# Redesigning a nanobody against an HxlR family regulator

The target is an HxlR family transcriptional regulator from Bacteroidota.

Target sequence: MSSERKENSTDNINRNELLITCPFMRALTMIEGRWKLVIICRLRDHGNQSFSGFQKLIPNASKRMLAKALNELVADNIVHKQKSNSYPISTSYSLSEHGINLLPVIEQLKEWGLKVKPQIEPIY

Starting nanobody, numbered sequentially along the chain: QVQLVESGGALVQPGGSLRLSCAASGFTSPPLMARWYRQAPGKEREWVAGMVVPYSLPSYEDSVKGRFTISRDDARNTVYLQMNSLKPEDTAVYYCNVQTRTEYWGQGTQVTVSS

Folding the sequences together gives this model.
């Protein structure tokens, strides 16, 4: 009597793993979302920021969405998060070297976006 | 020790031009970002222009775009801000900021645009 694994389950896991490790999908995953590119550009322009600094620079982002985007950027090593060792404890965010190297890519993406006009006027 | 020294601030008539310099010394790591900020009396410090140093990629605040130009001279280790078509609202103390793994600030240079 032979034991068999569900082939569909195994094939789906392997295919998804290849898609996740694809360099294009990795890059897209690291920058996707409404606020990640805005955060990166604010760090480029305004220097290192606290969380409250980002709230001032990106007032349209909710605290929850800002925290989520920052946490993902830190996890992906695009942004460094640093805490002070002395009172009062403070948190500062900065671009990593990977974050700095991403800036030319972002500029090209922005320039392409400026050339492409939507066929339908934005509702908002 | 790291030092940033701004110079070139002056009194100028509206429509005039100035070139600010930020001379850098004492860096042990290559600069990654260079920026100019300004602070008018009674206002918060605001970003004006920046450059991603390894790629020479400039960026500008909207109100100065087309009038101001950030540049650098690696041989002199200096960052410049060329300011054209100056307006009274450009009156401020201008600060140089350079980032490696940490940020460094200059002491500022006064620009006054007076009609």
């Amino acid at each position: 009597m032979s034991s068999e694994r569900k082939e569909n389950s195994t094939d789906n896991i392997n295919r998804n793993e290849l898609l996740i490790t694809c360099p294009f999908m990795r890059a897209l995953t690291m920058i996707e979302g409404r606020w990640k590119l805005v955060i990166i550009c604010r760090l480029r322009d305004h220097g290192n920021q606290s969380f409250s600094g980002f709230q001032k620079l990106i007032p349209n982002a909710s605290k929850r969405m800002l925290a989520k985007a920052l946490n993902e950027l830190v996890a992906d090593n695009i942004v460094h998060k640093q805490k002070s060792n002395s009172y009062p404890i403070s948190t500062s965010y900065s671009l990593s070297e990977h974050g700095i190297n991403l800036l030319p890519v972002i500029e090209q993406l922005k320039e392409w976006g400026l050339k492409v006009k939507p066929q339908i006027e934005p509702i908002y | 020790q790291v030092q940033l020294v701004e110079s070139g601030g002056a009194l100028v008539q509206p429509g005039g031009s100035l070139r600010l310099s930020c001379a850098a010394s004492g860096f042990t790591s290559p600069p990654l970002m260079a920026r100019w900020y300004r602070q008018a009396p009674g206002k918060e410090r605001e970003w004006v222009a920046g450059m991603v140093v390894p790629y020479s990629l400039p960026s500008y605040e909207d109100s100065v775009k087309g009038r101001f130009t950030i540049s650098r001279d690696d041989a002199r280790n200096t960052v410049y801000l060329q300011m054209n078509s100056l307006k009274p609202e450009d009156t401020a103390v201008y600060y140089c900021n350079v980032q490696t793994r940490t940020e460094y600030w200059g002491q500022g240079t006064q620009v006054t645009v007076s009609s």

All structures and binding outcomes described here are computed, not measured.

## Trial 1

The first mutations are Y55W, Q99T and E103Q. In the nanobody's CDR2, Tyr55 hydrogen-bonds to target Asn101 and lies against it and Pro104. In CDR3, Gln99 grazes target Gly47, Asn48 and Leu95, while Glu103 hydrogen-bonds to the backbone of target Asn48.

The combination is predicted to impair binding, so the starting design remains the current lead. The variant has no reliable docked position. Tryptophan may be too bulky to reproduce the tyrosine's hydrogen bond, although either CDR3 mutation could also be responsible.

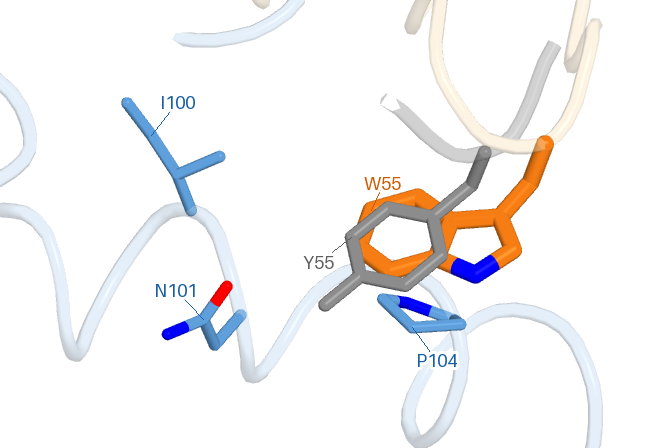
Y55W beside target Ile100, Asn101 and Pro104, with the old side chain gray, the new one orange and target residues blue. In every panel, a dashed line is a polar contact in that particular model; the discussion ignores those that don't recur across predictions.

## Trial 2

R35Y, V52M and Y55Q come next. Arg35, in the nanobody's CDR1, hydrogen-bonds to the backbone of target Leu43, Arg44 and Asp45. Its CDR2 residues Val52 and Tyr55 rest on target Arg44 and Leu103, and on Asn101 and Pro104, respectively.

This variant scores far below the current lead, and its placement is uncertain. Arginine can donate hydrogen bonds to several carbonyls at a helix end, as it appears to do here. Tyrosine's single hydroxyl is unlikely to replace them all.

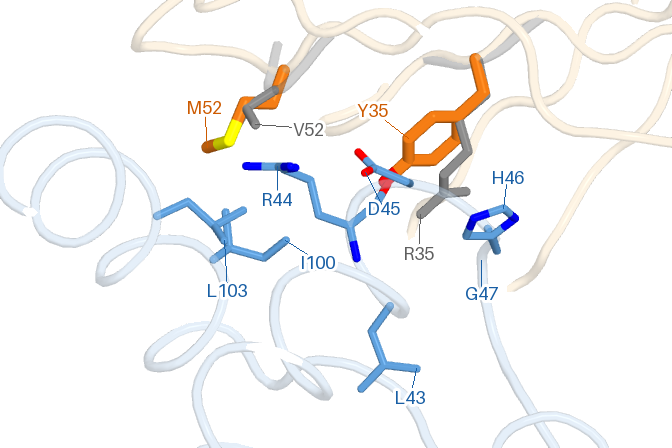
R35Y and V52M near target Leu43 to Gly47, Ile100 and Leu103, superimposed on the earlier pose.

## Trial 3

Here R35Y is combined with L32I and Y55R. Besides the backbone bonds of its Arg35, the nanobody uses Leu32 in CDR1 to touch target Ile100, and Tyr55 to reach target Asn101 and Pro104.

The set is predicted to impair binding severely. No dependable complex emerges. An arginine at nanobody position 55 evidently does not offset the other changes, and it gives up a ring suited to lying against proline.

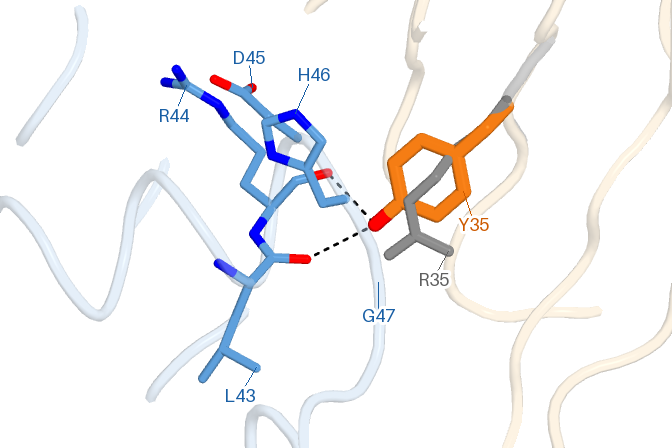
R35Y beside target Leu43, Arg44, Asp45, His46 and Gly47.

## Trial 4

R35Y now accompanies Y55N and L57A. These alter the nanobody's arginine at the target backbone and two CDR2 residues, Tyr55 and Leu57, that both lean on target Pro104.

The result scores far below the current lead, with no well-defined binding mode. Both CDR2 side chains become smaller, which may uncover the target's proline just as the arginine's hydrogen bonds are removed.

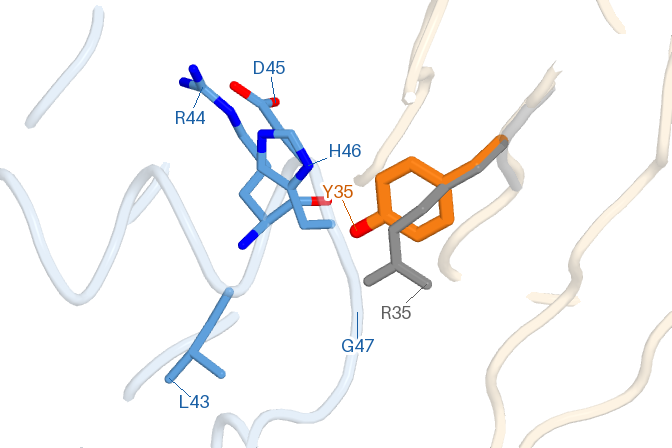
R35Y near target Leu43 to Gly47, overlaid on the earlier pose.

## Trial 5

L32P, M33L and R35Y all fall in CDR1. The nanobody's Leu32 touches target Ile100, Met33 sits against target Arg44 and Ile100, and Arg35 bonds to the backbone of target residues 43 to 45.

Predicted binding is greatly impaired, and the new contacts cannot be assigned. Proline could distort the loop, but R35Y is the common factor in the large losses so far, which casts suspicion on it.

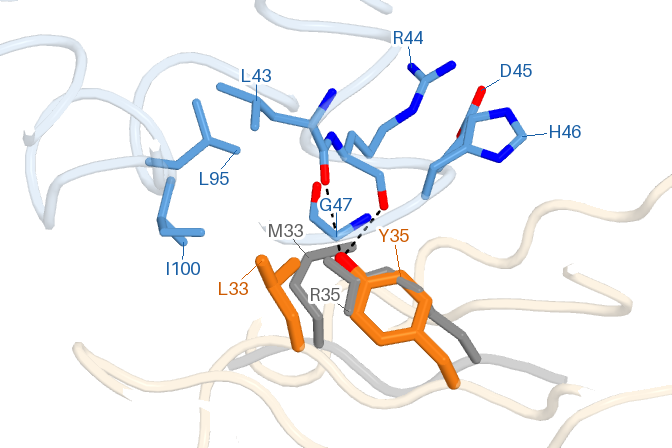
R35Y and M33L with target Leu43 to Gly47, Leu95 and Ile100.

## Trial 6

This trial applies L32I, R35S, Y55W and E103Y. In that order, the original nanobody residues contact target Ile100, the backbone of Leu43 to Asp45, Asn101 and Pro104, and Asn48.

The variant scores far below the current lead and cannot be placed with confidence. Serine is probably too short to reach the backbone that arginine engages. Since a small replacement fares as poorly as a large one, tyrosine's bulk is unlikely to be the whole explanation for the earlier losses.

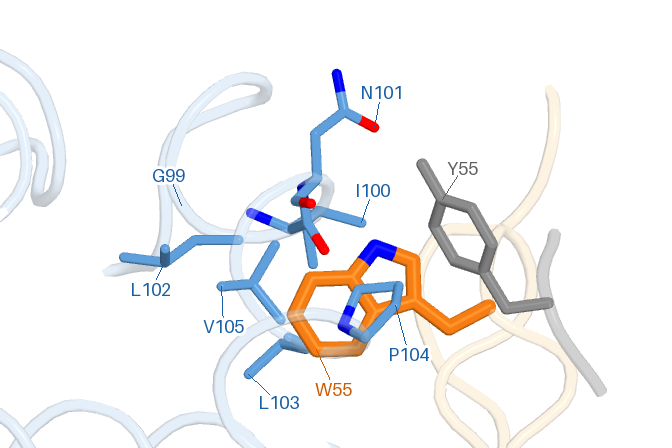
Y55W beside target Gly99 to Val105, superimposed on the earlier pose.

## Trial 7

The mutations are M33F, Y55H and E103I. Nanobody Met33 lies against target Arg44 and Ile100, Tyr55 contacts target Asn101 and Pro104, and Glu103 bonds to the backbone of target Asn48.

Together they are predicted to improve binding, and this design becomes the current lead. Phe33 keeps the methionine's partners and adds target Leu103. His55 retains the hydrogen bond to target Asn101 and the contact with Pro104. Ile103 gives up the glutamate's hydrogen bond and only brushes target Gly47 and Asn48. Meanwhile, nanobody Leu57 shifts from target Pro104 to Glu107.

The phenyl ring plausibly fills the hydrophobic patch more fully, while histidine supplies a ring and a polar group in less space than tyrosine. Their individual contributions are not separated.

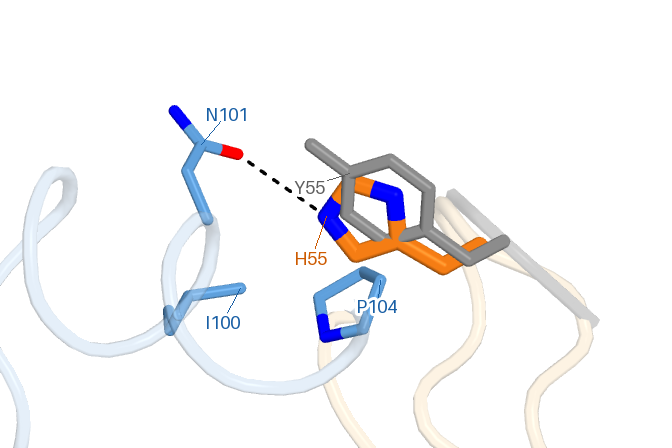
Y55H beside target Ile100, Asn101 and Pro104.

## Trial 8

L32I, F33Y and L57F are made in the current lead. Its Leu32 touches target Ile100, Phe33 covers target Arg44, Ile100 and Leu103, and Leu57 meets target Leu103 and Glu107.

This variant scores far below the current lead and lacks a credible docking arrangement, even with its Arg35 intact. The tyrosine hydroxyl may be buried without a partner, or the larger residue at nanobody position 57 may crowd the target helix.

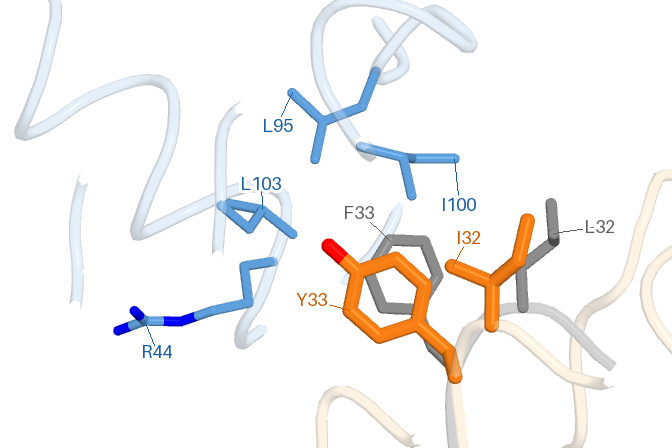
F33Y and L32I near target Arg44, Leu95, Ile100 and Leu103.

## Trial 9

Next are R35K, V52A and I103L. In the current lead, Arg35 bonds to the backbone of target Arg44 and Asp45 and presses against the latter. Its Val52 contacts target Arg44 and Leu103, and Ile103 skims target Gly47 and Asn48.

The mutations are predicted to impair binding greatly, leaving the interface unresolved. Lysine preserves the charge but lacks arginine's flat array of hydrogen-bond donors, so geometry may matter here. Alanine could also leave a gap where the valine sat.

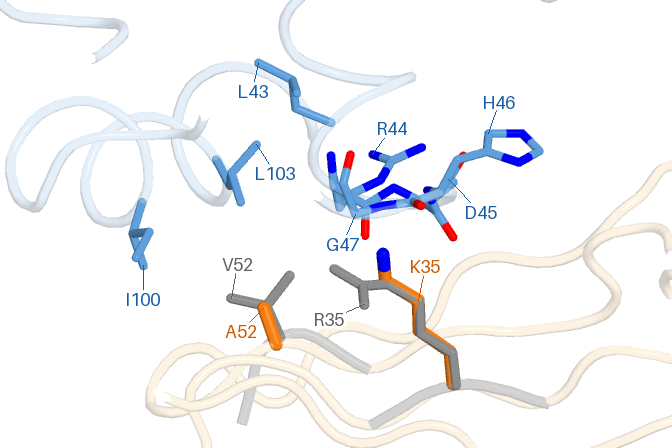
R35K and V52A near target Leu43 to Gly47, Ile100 and Leu103, overlaid on the earlier pose.

## Trial 10

This variant carries L32W, R35L, S59G and I103V. Nanobody Leu32 rests on target Ile100, and Ile103 lightly meets the target's Gly47–Asn48 loop. Both nanobody Arg35 and Ser59, in CDR2, hydrogen-bond to target Asp45.

It scores far below the current lead, and no stable placement is found. Neither leucine nor glycine offers a side-chain hydrogen bond, so target Asp45 probably loses two polar partners at once.

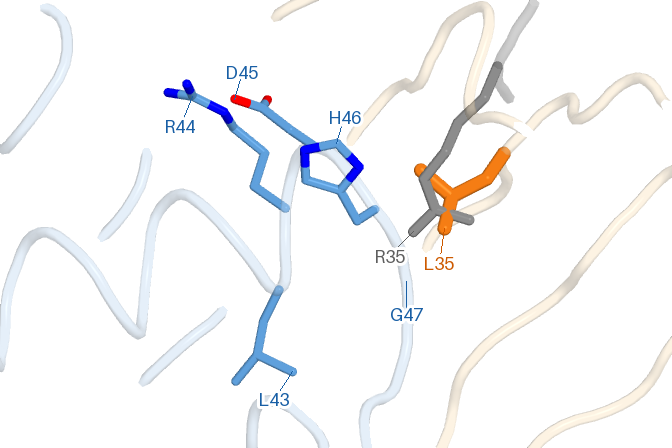
R35L with target Leu43, Arg44, Asp45, His46 and Gly47.

## Trial 11

F33L, L57A and S59T change two nanobody residues that share target Leu103, namely Phe33 and Leu57, along with Ser59, which bonds to target Asp45.

A large impairment of binding is predicted, with no trustworthy view of the contacts. Threonine keeps a hydroxyl, although its methyl group may interfere. Shrinking both hydrophobic residues could leave the target helix poorly covered.

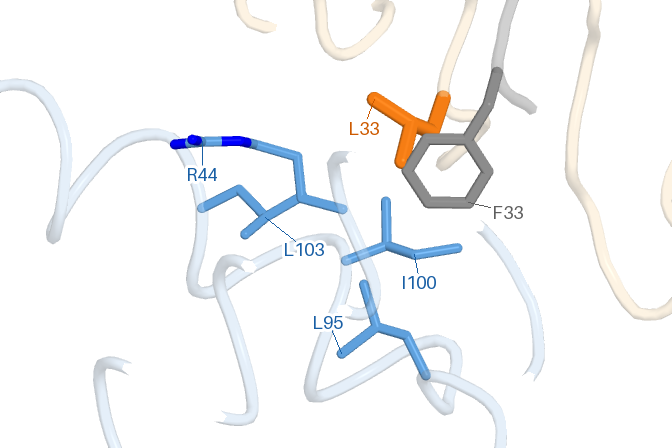
F33L beside target Arg44, Leu95, Ile100 and Leu103.

## Trial 12

F33Y, R35S, H55V and S59K are tested together. The nanobody's Phe33 and His55 lie along the target helix spanning Ile100 to Pro104, with the histidine bonded to Asn101. Its Arg35 and Ser59 engage target Asp45.

The design scores far below the current lead, and its orientation is unclear. Lysine might in principle pair with the target's aspartate, but any such benefit appears insufficient when the arginine and histidine hydrogen bonds are sacrificed.

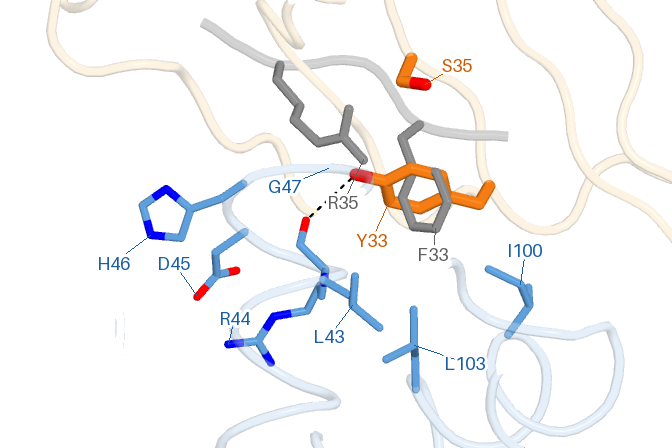
F33Y and R35S near target Leu43 to Gly47, Ile100 and Leu103.

## Trial 13

F33M restores the starting methionine, alongside R35Y, V52Q and S59Q. Nanobody Phe33 and Val52 both contact target Arg44 and Leu103, while Arg35 and Ser59 bond to target Asp45.

These mutations are predicted to impair binding sharply, and the complex is poorly defined. Methionine was tolerated in the starting design, so the other three are likelier causes. Glutamine at nanobody position 52, for example, brings a polar amide to a greasy contact.

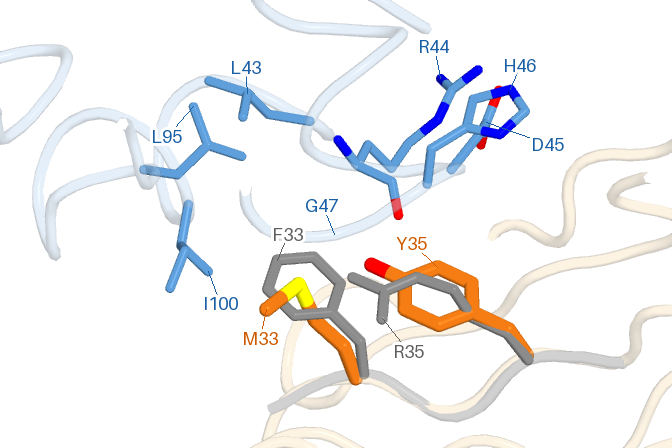
R35Y and F33M near target Leu43 to Gly47, Leu95 and Ile100, superimposed on the earlier pose.

## Trial 14

L32E, R35L and S59A replace the nanobody's leucine on target Ile100 and its arginine and serine at target Asp45.

The variant scores far below the current lead, without a convincing bound arrangement. As in trial 10, two polar partners of the target's aspartate are removed. The added glutamate may also be unwelcome near target Glu97.

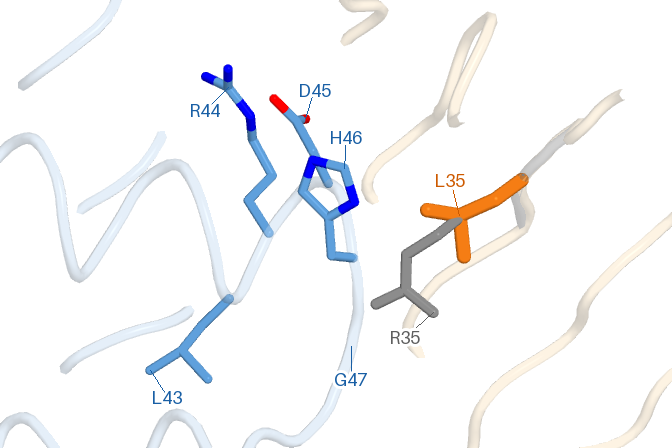
R35L beside target Leu43 to Gly47, overlaid on the earlier pose.

## Trial 15

The mutations are S29E, L32N and S56N. Nanobody Leu32 touches target Ile100, whereas Ser29 in CDR1 and Ser56 in CDR2 have no persistent target partner.

This design scores above the current lead and takes its place, carrying all three forward. Asn32 still rests on target Ile100, and neither Glu29 nor Asn56 makes a lasting contact. The contacts do not explain the gain, though they show that nanobody position 32 need not be hydrophobic.

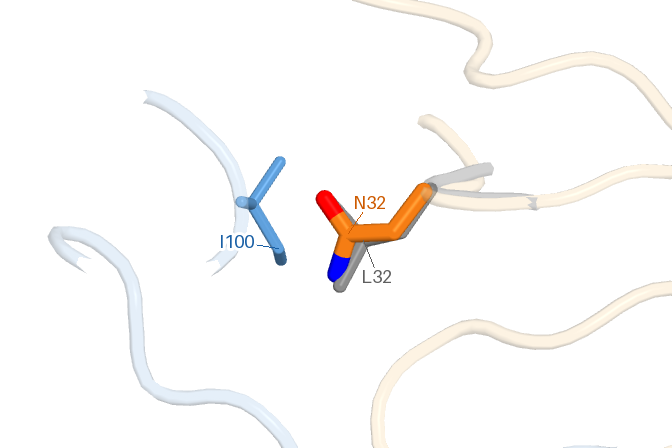
L32N beside target Ile100.

## Trial 16

N32D, F33L and R35N revisit CDR1. Nanobody Asn32 and Phe33 share target Ile100, the phenylalanine also reaches target Arg44 and Leu103, and Arg35 bonds to the backbone of target Leu43 to Asp45.

Binding is predicted to be heavily impaired, and the docking is uncertain. Asparagine can donate hydrogen bonds but probably lacks the reach needed at nanobody position 35. The loop also becomes more negative and loses its phenyl ring.

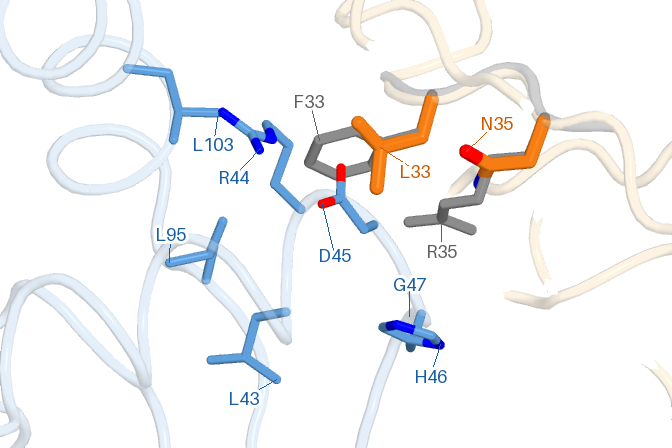
R35N and F33L near target Leu43 to Gly47, Leu95 and Leu103, superimposed on the earlier pose.

## Trial 17

P30K, P31I and A34M alter CDR1, and R101S alters CDR3. None of the four original nanobody residues contacts the target consistently.

The set is predicted to improve binding and becomes the current lead. Lys30 forms a salt bridge with target Glu97, while Ile31, Met34 and Ser101 have no steady partners. The charge pair is the most visible explanation, but replacing two prolines could also let the loop settle differently, and no variant tests the lysine alone.

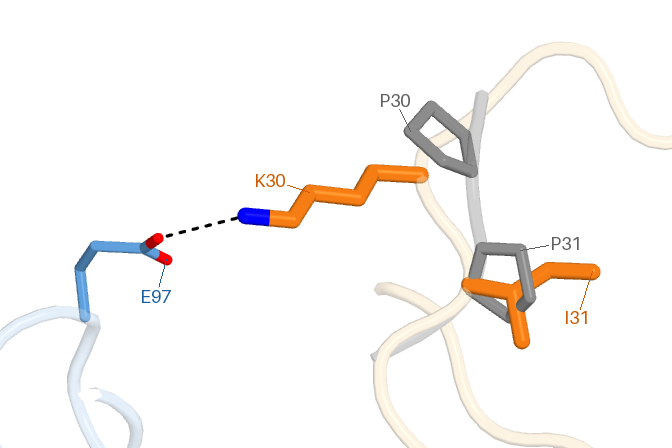
P30K and P31I with target Glu97.

## Trial 18

F33Y, R35E and H55G are combined. Nanobody Phe33 covers target Arg44, Ile100 and Leu103, and Arg35 bonds to the backbone of target Leu43 to Asp45. His55 now bonds to target Asn101 and the Ile100 backbone, while lying against both and Pro104.

The variant scores far below the current lead, with no reliable placement. Glutamate cannot donate to backbone carbonyls and may be repelled by target Asp45, while glycine removes the histidine ring entirely.

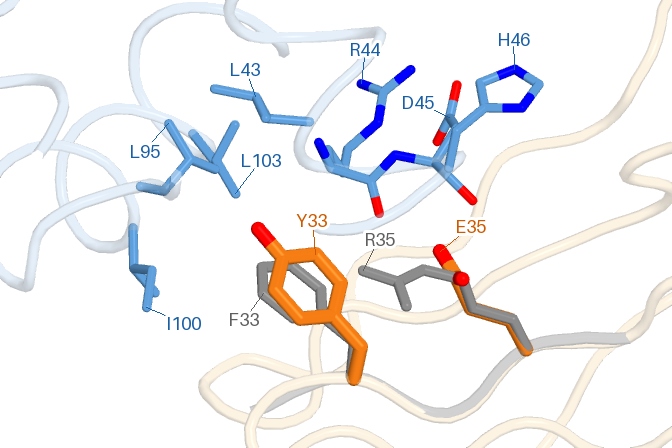
F33Y and R35E near target Leu43 to His46, Leu95, Ile100 and Leu103, overlaid on the earlier pose.

## Trial 19

This trial introduces F33L, R35W, P54T and S59Y. Nanobody Phe33 sits on target Ile100 and its neighbors, and Pro54 in CDR2 just grazes that isoleucine. The nanobody's Arg35 and Ser59 bond to target Asp45.

The mutations are predicted to impair binding substantially, and no clear interface forms. Two large aromatic residues probably crowd the target's aspartate without reproducing the original hydrogen bonds.

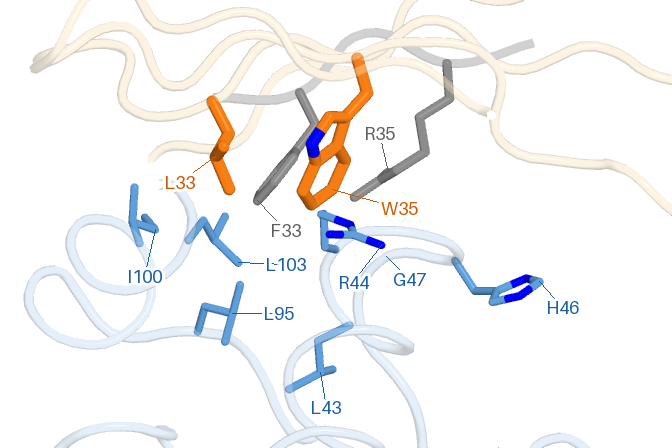
R35W and F33L near target Leu43, Arg44, His46, Gly47, Leu95, Ile100 and Leu103.

## The resulting design

The best design comes from trial 17 and includes the mutations of trials 7 and 15. It scores far above the starting nanobody, although its predicted interface is only moderately certain.

Final sequence: QVQLVESGGALVQPGGSLRLSCAASGFTEKINFMRWYRQAPGKEREWVAGMVVPHNLPSYEDSVKGRFTISRDDARNTVYLQMNSLKPEDTAVYYCNVQTSTIYWGQGTQVTVSS

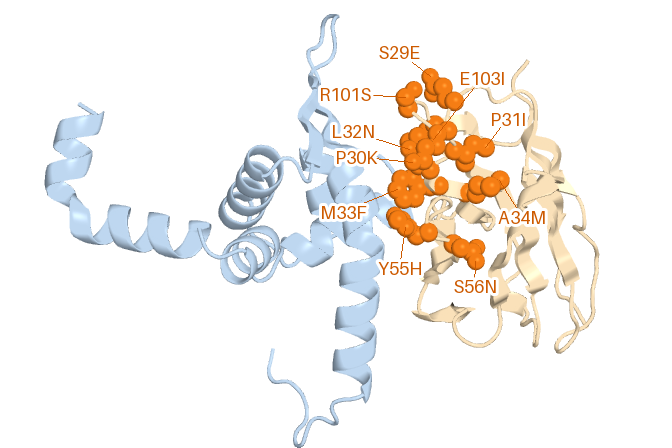
The final complex, with the target pale blue, the nanobody pale orange and side chains that differ from the start as orange spheres.

## What the predictions favor

At the target's helix end, Leu43 to His46, the predictions favor hydrogen-bond partners. Nanobody Arg35 engages three backbone positions, Ser59 bonds to target Asp45, and the framework residues Tyr37 and Trp47, never mutated here, bond to the backbone of target His46 and Asp45. Every variant lacking Arg35 or Ser59 scores far lower, though always with other mutations present.

Along the target helix from Ile100 to Pro104, the favored design places Phe33, Val52 and Leu57 against hydrophobic surface, with His55 providing a compact ring that also bonds to target Asn101. At the edges, nanobody Lys30 pairs with target Glu97, Asn32 suffices against target Ile100, and Gln99 and Ile103 meet target Asn48.

The predictions argue for keeping that arginine and serine, avoiding leucine or tyrosine in place of Phe33, and leaving Val52 and Leu57 at their present size. Because mutations were always tested in groups, these preferences are inferences rather than isolated effects.